Side-chain swaps in a minibinder for a bacterial DNA repair protein

The target is a bacterial methylated-DNA--protein-cysteine methyltransferase, which repairs DNA by moving a methyl group onto one of its own cysteines.

Target sequence: MDKYFLDTPIGYLHLIATEDALVELSYVKHKTRQHPAKPSSGIIDKTVQQLSEYFNGERKEFSLPLAPEGTDFQMEVWKQLQEIPYGSTTTYSKLSQKMENPKAIRAIGRANGQNPIPIIIPCHRVIGANDKLVGYAGGIETKRWLLQHEGALLL

Starting binder, 63 residues: DDEELIELFGTLSPEIRIEVARLVLIFYKHNLKGPRDPEKLKRYAWHQVRNAKALQERLEAAQ

Co-folded model of the target and the binder:
Amino acid sequence: MDKYFLDTPIGYLHLIATEDALVELSYVKHKTRQHPAKPSSGIIDKTVQQLSEYFNGERKEFSLPLAPEGTDFQMEVWKQLQEIPYGSTTTYSKLSQKMENPKAIRAIGRANGQNPIPIIIPCHRVIGANDKLVGYAGGIETKRWLLQHEGALLL
Amino acid sequence: DDEELIELFGTLSPEIRIEVARLVLIFYKHNLKGPRDPEKLKRYAWHQVRNAKALQERLEAAQ
Repeated sequence: MDKYFLDTPIGYLHLIATEDALVELSYVKHKTRQHPAKPSSGIIDKTVQQLSEYFNGERKEFSLPLAPEGTDFQMEVWKQLQEIPYGSTTTYSKLSQKMENPKAIRAIGRANGQNPIPIIIPCHRVIGANDKLVGYAGGIETKRWLLQHEGALLL
Repeated sequence: DDEELIELFGTLSPEIRIEVARLVLIFYKHNLKGPRDPEKLKRYAWHQVRNAKALQERLEAAQ
């Protein structure tokens, strides 16, 4: 697998990809080792380009092959997240209703938080009841920043 | 062109203007690490001002 650390306005992102797809994006505190020169995989190169465009405000949608690993239920949740438009939000309750599984709000919330490719699979676009920003792998401030950056949150 | 940006920014509420400025300054700080491109900063400022204006108008229309 190919690995890369990307410096962004919200800190370092660690990218993990195969030759064919992006597998993981994680928030990290510190850059560890990274070999100099060009990224080794075409997937890493495309991901870096599209993330850079996103952080520059120039890209609203990602076009990357993704291979997140999880249960069938997790994958269904993550599939639904990808349908939430840039600059918009939904709630866990609305998402559960759209999935015709209104009794599974807690399970949907857990699957949302277990998203292995945040930002690109937009788990930050799901908010809690009363528009509360609850739980996020990168922290509440990162979630707020992403939503403000996208024009989905003013304050 | 700069006058147009400033005018649109001025149509935002004072609180929203502050948040837009914060986003632009965070973007600026990050861009000090790489090649300087003053047009990139201006494009990002436009992006944020337009986004904030659109959201402000949408929320006002929904009241």

The site includes the target's helical Asn56, Trp145, Gln148 and His149, strand residue Asp7, and nearby loops, among them the tail ending at Leu155. The binder faces it with its second and third helices. All structures and binding outcomes here are computed, with none measured in an experiment. Each mutant carries one swap in the best binder so far, called the template.

What does K33R do to the binder's salt bridge with target Asp7?

Prediction: Binding is essentially unchanged. Arginine keeps the bridge, so either positive side chain seems to serve. The template retains lysine.

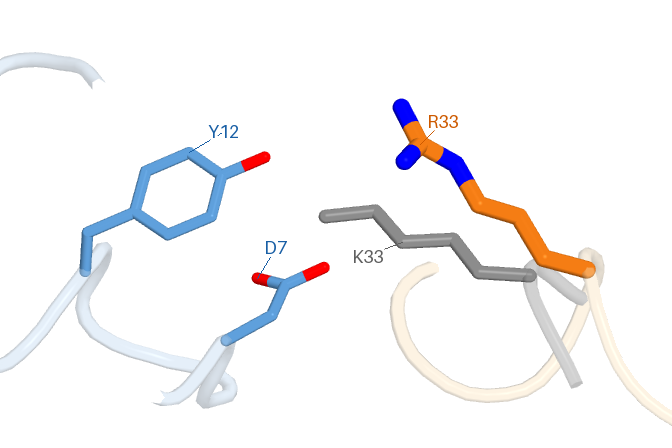
K33R near target Asp7 and Tyr12, with the old side chain gray, the new one orange and target residues blue. In every panel, a dashed line is a polar contact in that particular model; the discussion ignores those that don't recur across predictions.

How does H30M fare, where histidine rests against target Asp7, Thr8 and Pro9?

Prediction: The swap is expected to reduce affinity. The mutant cannot be placed reliably, perhaps because methionine offers these residues no good hydrogen-bonding group.

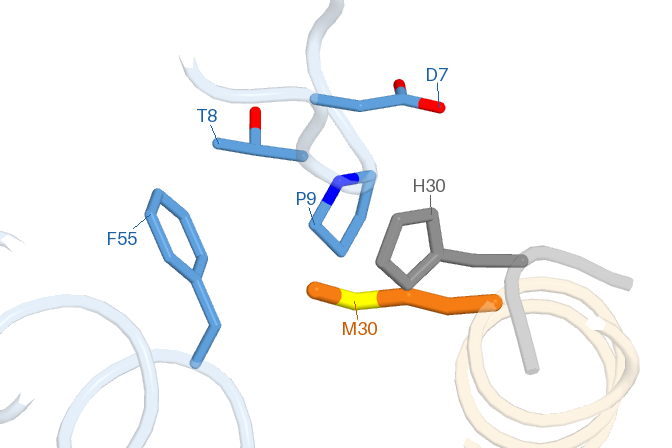
H30M with target Asp7, Thr8, Pro9 and Phe55.

What follows from N51F, at an asparagine touching target Gly151?

Prediction: A large loss is predicted, and the binding arrangement becomes uncertain. A bulky ring may not fit so close to the target's backbone.

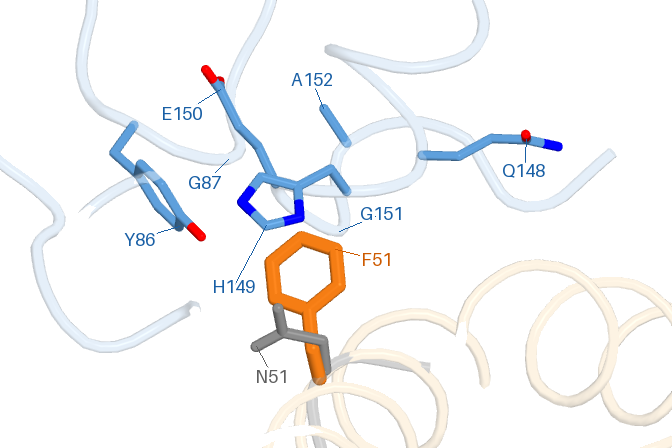
N51F, laid onto the template's pose, with target Tyr86, Gly87 and Gln148 through Ala152.

Binder Ile16 leans on target Leu154. What happens with I16W?

Prediction: The mutant is inferior by the score and has no dependable pose. Tryptophan is also hydrophobic, so its size or shape is the likelier problem.

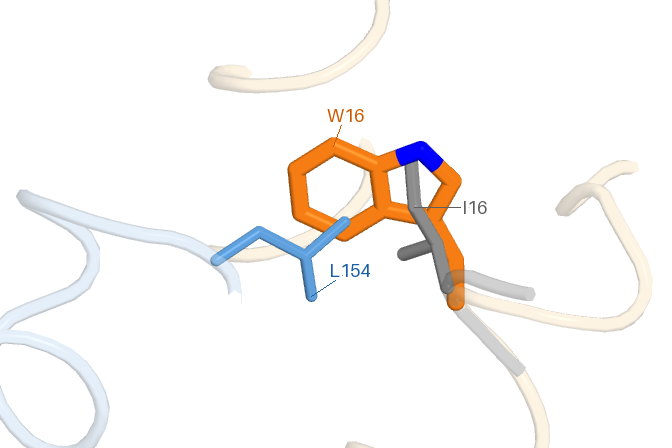
I16W beside target Leu154.

What about H47N, where histidine touches target Gly57 and hydrogen-bonds to the backbone of His149?

Prediction: This swap is predicted to improve binding. Asparagine bonds to the Gly57 backbone instead, and binder Gln48 gains contact with target His149. A smaller polar group may let the helix settle more snugly. This mutant becomes the template.

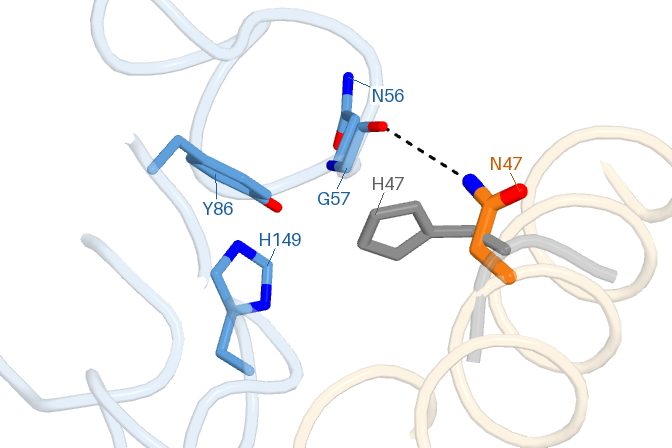
H47N with target Asn56, Gly57, Tyr86 and His149.

Binder Leu55 lies against target Ala152, Leu153 and Leu154. How does L55I compare?

Prediction: The predicted effect is strongly negative, with no trustworthy pose. Isoleucine branches closer to the backbone than leucine, which may spoil the fit against the tail.

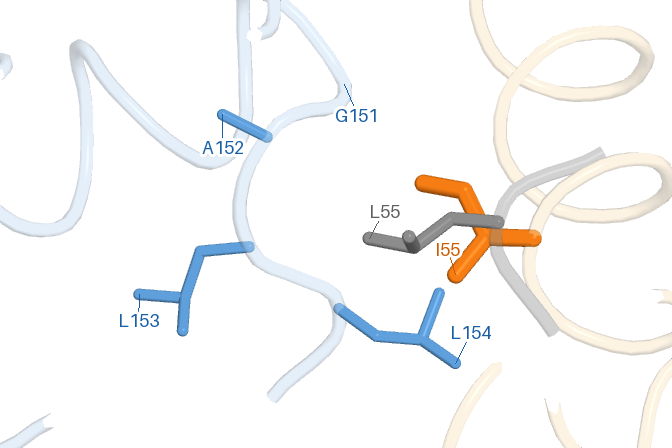
L55I with target Gly151 through Leu154.

What comes of Y44N, at a tyrosine that contacts target Asn56 and His149 and hydrogen-bonds to the latter?

Prediction: Affinity is expected to fall sharply, and the complex is no longer well defined. Asparagine probably lacks the reach and surface to replace the ring.

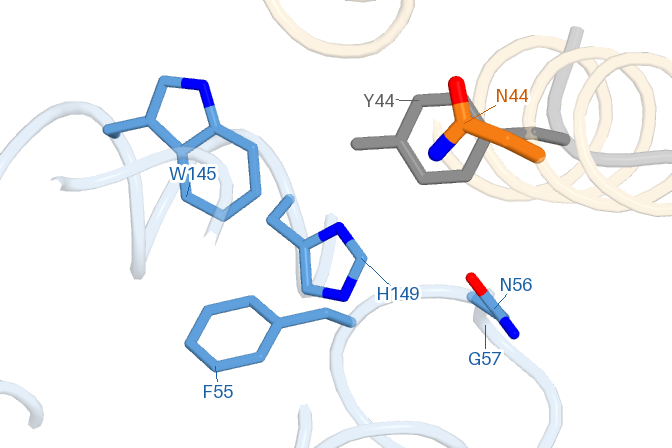
Y44N with target Phe55, Asn56, Gly57, Trp145 and His149.

How does L23M play out, where leucine nestles against target Trp145 and Gln148?

Prediction: It is predicted to impair binding. Methionine keeps both partners and adds target His149, while binder Gln48 loses its close fit against that histidine. The flexible chain may be displacing a useful contact.

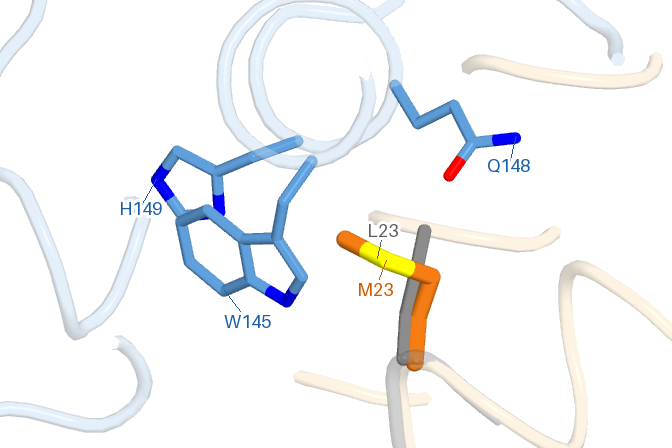
L23M with target Trp145, Gln148 and His149.

Binder Arg43 forms a salt bridge with target Glu58. What does R43T do?

Prediction: The result is a predicted loss. Threonine makes no lasting contact with the target, presumably being too short to reach the glutamate.

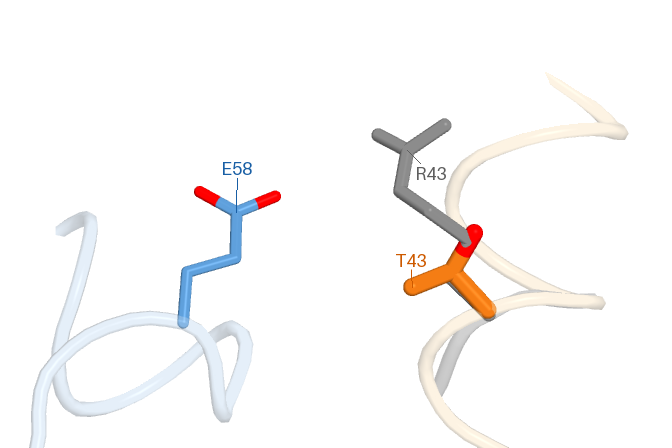
R43T near target Glu58.

And K40T, at a lysine lying against target Asn56?

Prediction: The mutant is far inferior by the score, and its placement is uncertain. One modest contact hardly explains this, though threonine's low helix propensity could contribute.

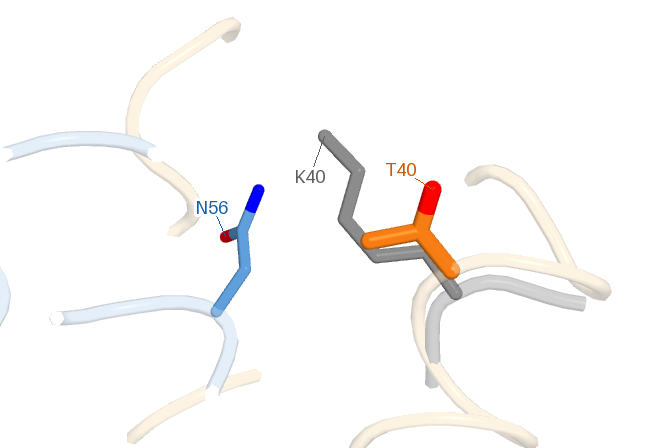
K40T near target Asn56.

What does L23Y make of the leucine's place beside target Trp145 and Gln148?

Prediction: It is expected to reduce affinity greatly, leaving no reliable pose. Taken with the methionine result, this suggests a space suited to leucine's compact, branched shape.

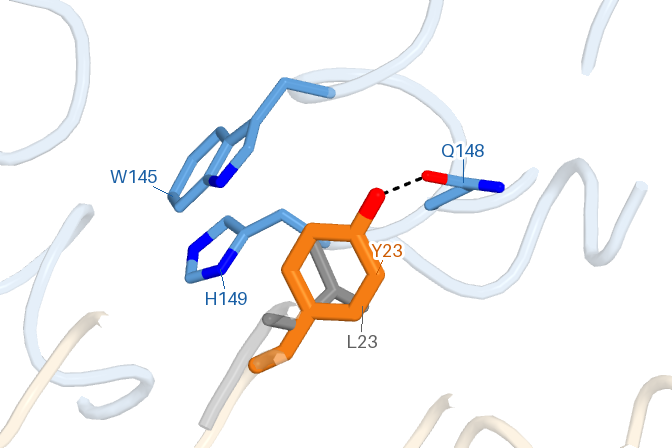
L23Y with target Trp145, Gln148 and His149.

Binder Phe27 rests on target Asn56. What is the effect of F27Q?

Prediction: The predicted effect is positive. Glutamine only grazes target Pro9, Phe55 and Asn56, so the contacts do not explain the gain. The swap joins H47N in the template.

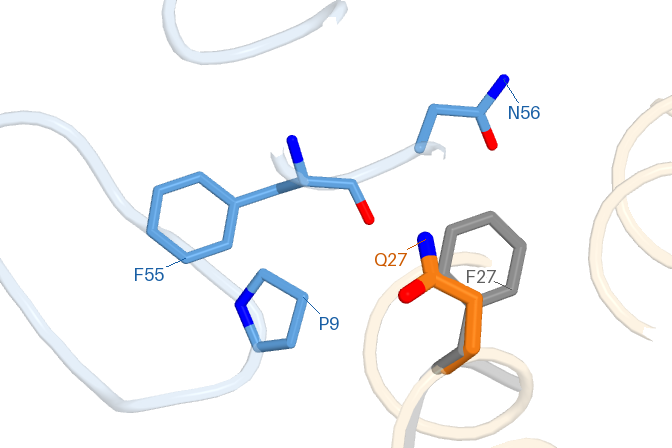
F27Q with target Pro9, Phe55 and Asn56.

What happens with E19Q, where glutamate hydrogen-bonds to target Gln148 and touches Leu155?

Prediction: The swap is expected to enhance affinity. Glutamine keeps the Gln148 bond, lies against Gln148 and Leu154, and bonds to the backbone of Leu153 and Leu155. Unlike glutamate, its amide can donate hydrogen bonds, which likely helps hold the tail. Elsewhere, binder Glu15, Leu23 and Asn47 gain contacts, while Ile26, Asn51 and Leu55 shed some. The template takes this swap.

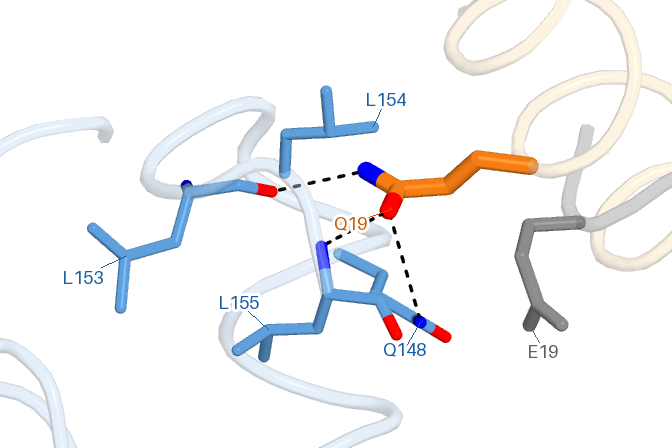
E19Q with target Gln148, Leu153, Leu154 and Leu155.

Binder Tyr44 now spans target Asn56, Gly57 and His149, still bonded to the histidine. How does Y44A fare?

Prediction: A steep loss is predicted. Alanine merely brushes Asn56, and binder Gln48 loses its bond to the target's His149 backbone. As with asparagine, a small residue seems unable to fill this space.

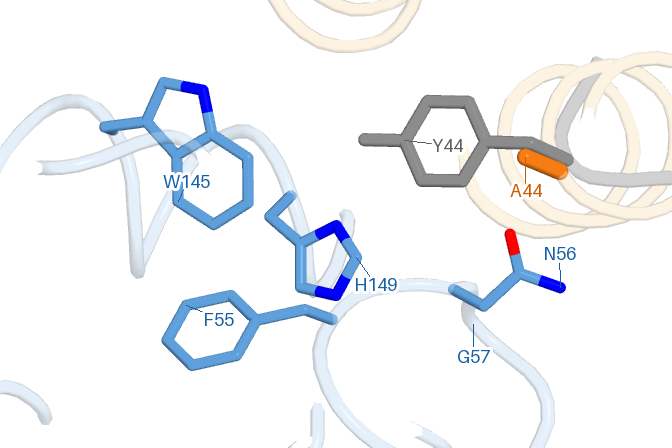
Y44A with target Phe55, Asn56, Gly57, Trp145 and His149.

What does R43H do in place of the arginine paired with target Glu58?

Prediction: The score holds about level. Histidine touches Glu58 and hydrogen-bonds to it, so, considering threonine too, reaching the glutamate may matter more than a full charge. Arginine stays.

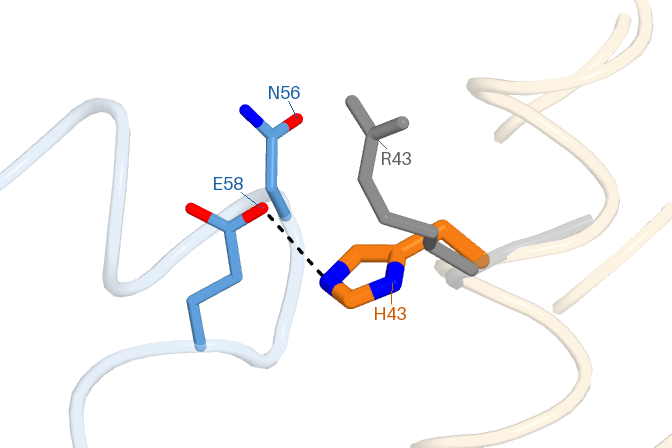
R43H with target Asn56 and Glu58.

Binder His30 contacts target Asp7, Thr8 and Pro9, and now bonds to the Thr8 backbone. What about H30Q?

Prediction: Little change in affinity is expected. Glutamine bonds to the side chain and backbone of Asp7 while touching Thr8 and Pro9, plausibly supplying the polarity methionine lacks. The template keeps histidine.

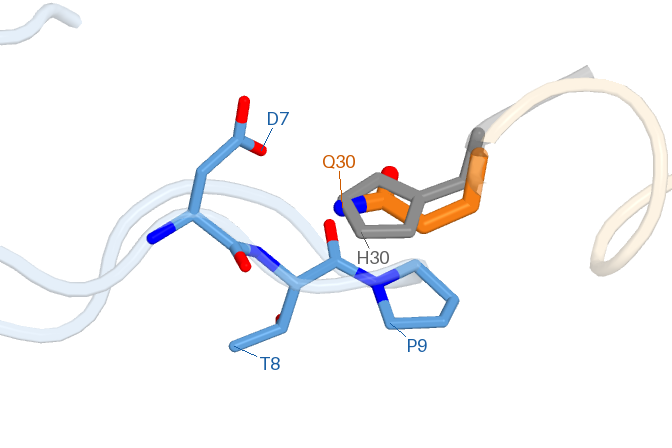
H30Q with target Asp7, Thr8 and Pro9.

How does Q19N compare, where glutamine links target Gln148 to the tail from Leu153 to Leu155?

Prediction: It is predicted to impair binding. Asparagine retains only the Gln148 bond, and binder Ile16 parts from target Leu154. Being one carbon shorter, the amide apparently cannot reach the tail.

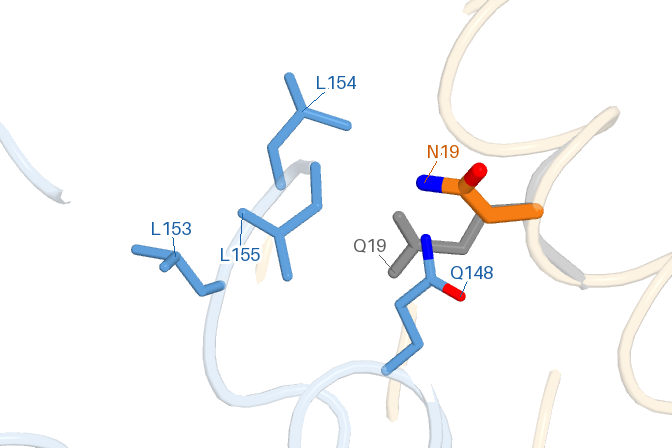
Q19N with target Gln148, Leu153, Leu154 and Leu155.

Binder Gln27 now hydrogen-bonds to target Asn56. What does the reversal Q27F bring?

Prediction: The mutant and template score about alike. Phenylalanine rests on Asn56 again, and binder Gln48 loses its close fit against target His149. Glutamine stays, but its earlier advantage may depend on the surrounding sequence.

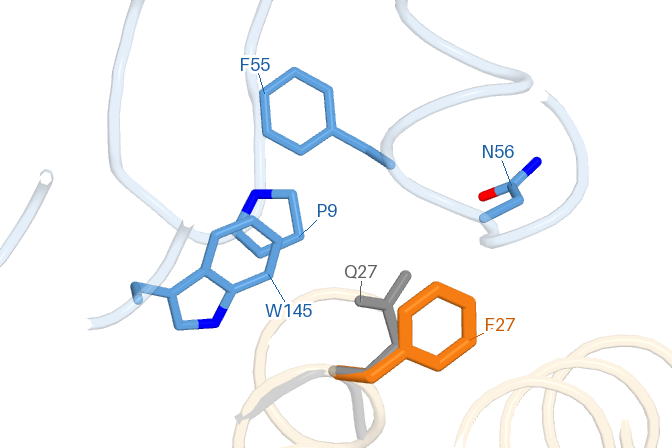
Q27F with target Pro9, Phe55, Asn56 and Trp145.

The best design overall is E19Q+F27Q+H47N, far superior to the start by the score and with a confidently modelled interface.

Final binder: DDEELIELFGTLSPEIRIQVARLVLIQYKHNLKGPRDPEKLKRYAWNQVRNAKALQERLEAAQ

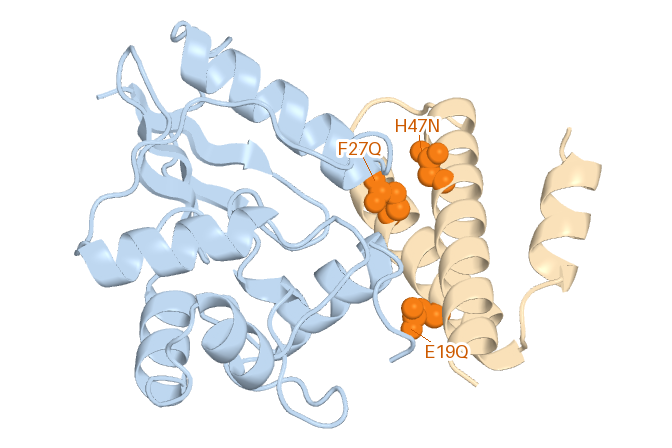
The whole final complex, with the target pale blue, the binder pale orange and side chains that differ from the start as orange spheres.

What does this target want from a binder? The predictions favor closely fitting side chains at the core: binder Tyr44 across target Asn56, Gly57 and His149, binder Leu23 against target Trp145 and Gln148, and binder Ile16 and Leu55 along the target's tail. They also favor neutral amides that reach target backbone, with glutamine at binder position 19 and asparagine at 47.

The edges look more tolerant. Binder position 33 takes lysine or arginine, 30 histidine or glutamine, and 43 arginine or histidine, each able to bond to a target carboxylate. Position 27 accepts glutamine or phenylalanine in the final setting. The predictions argue against large rings at binder positions 16, 23 and 51, methionine at 23 or 30, isoleucine at 55, and shorter side chains such as asparagine at 19, threonine at 40 or 43, and asparagine or alanine at 44.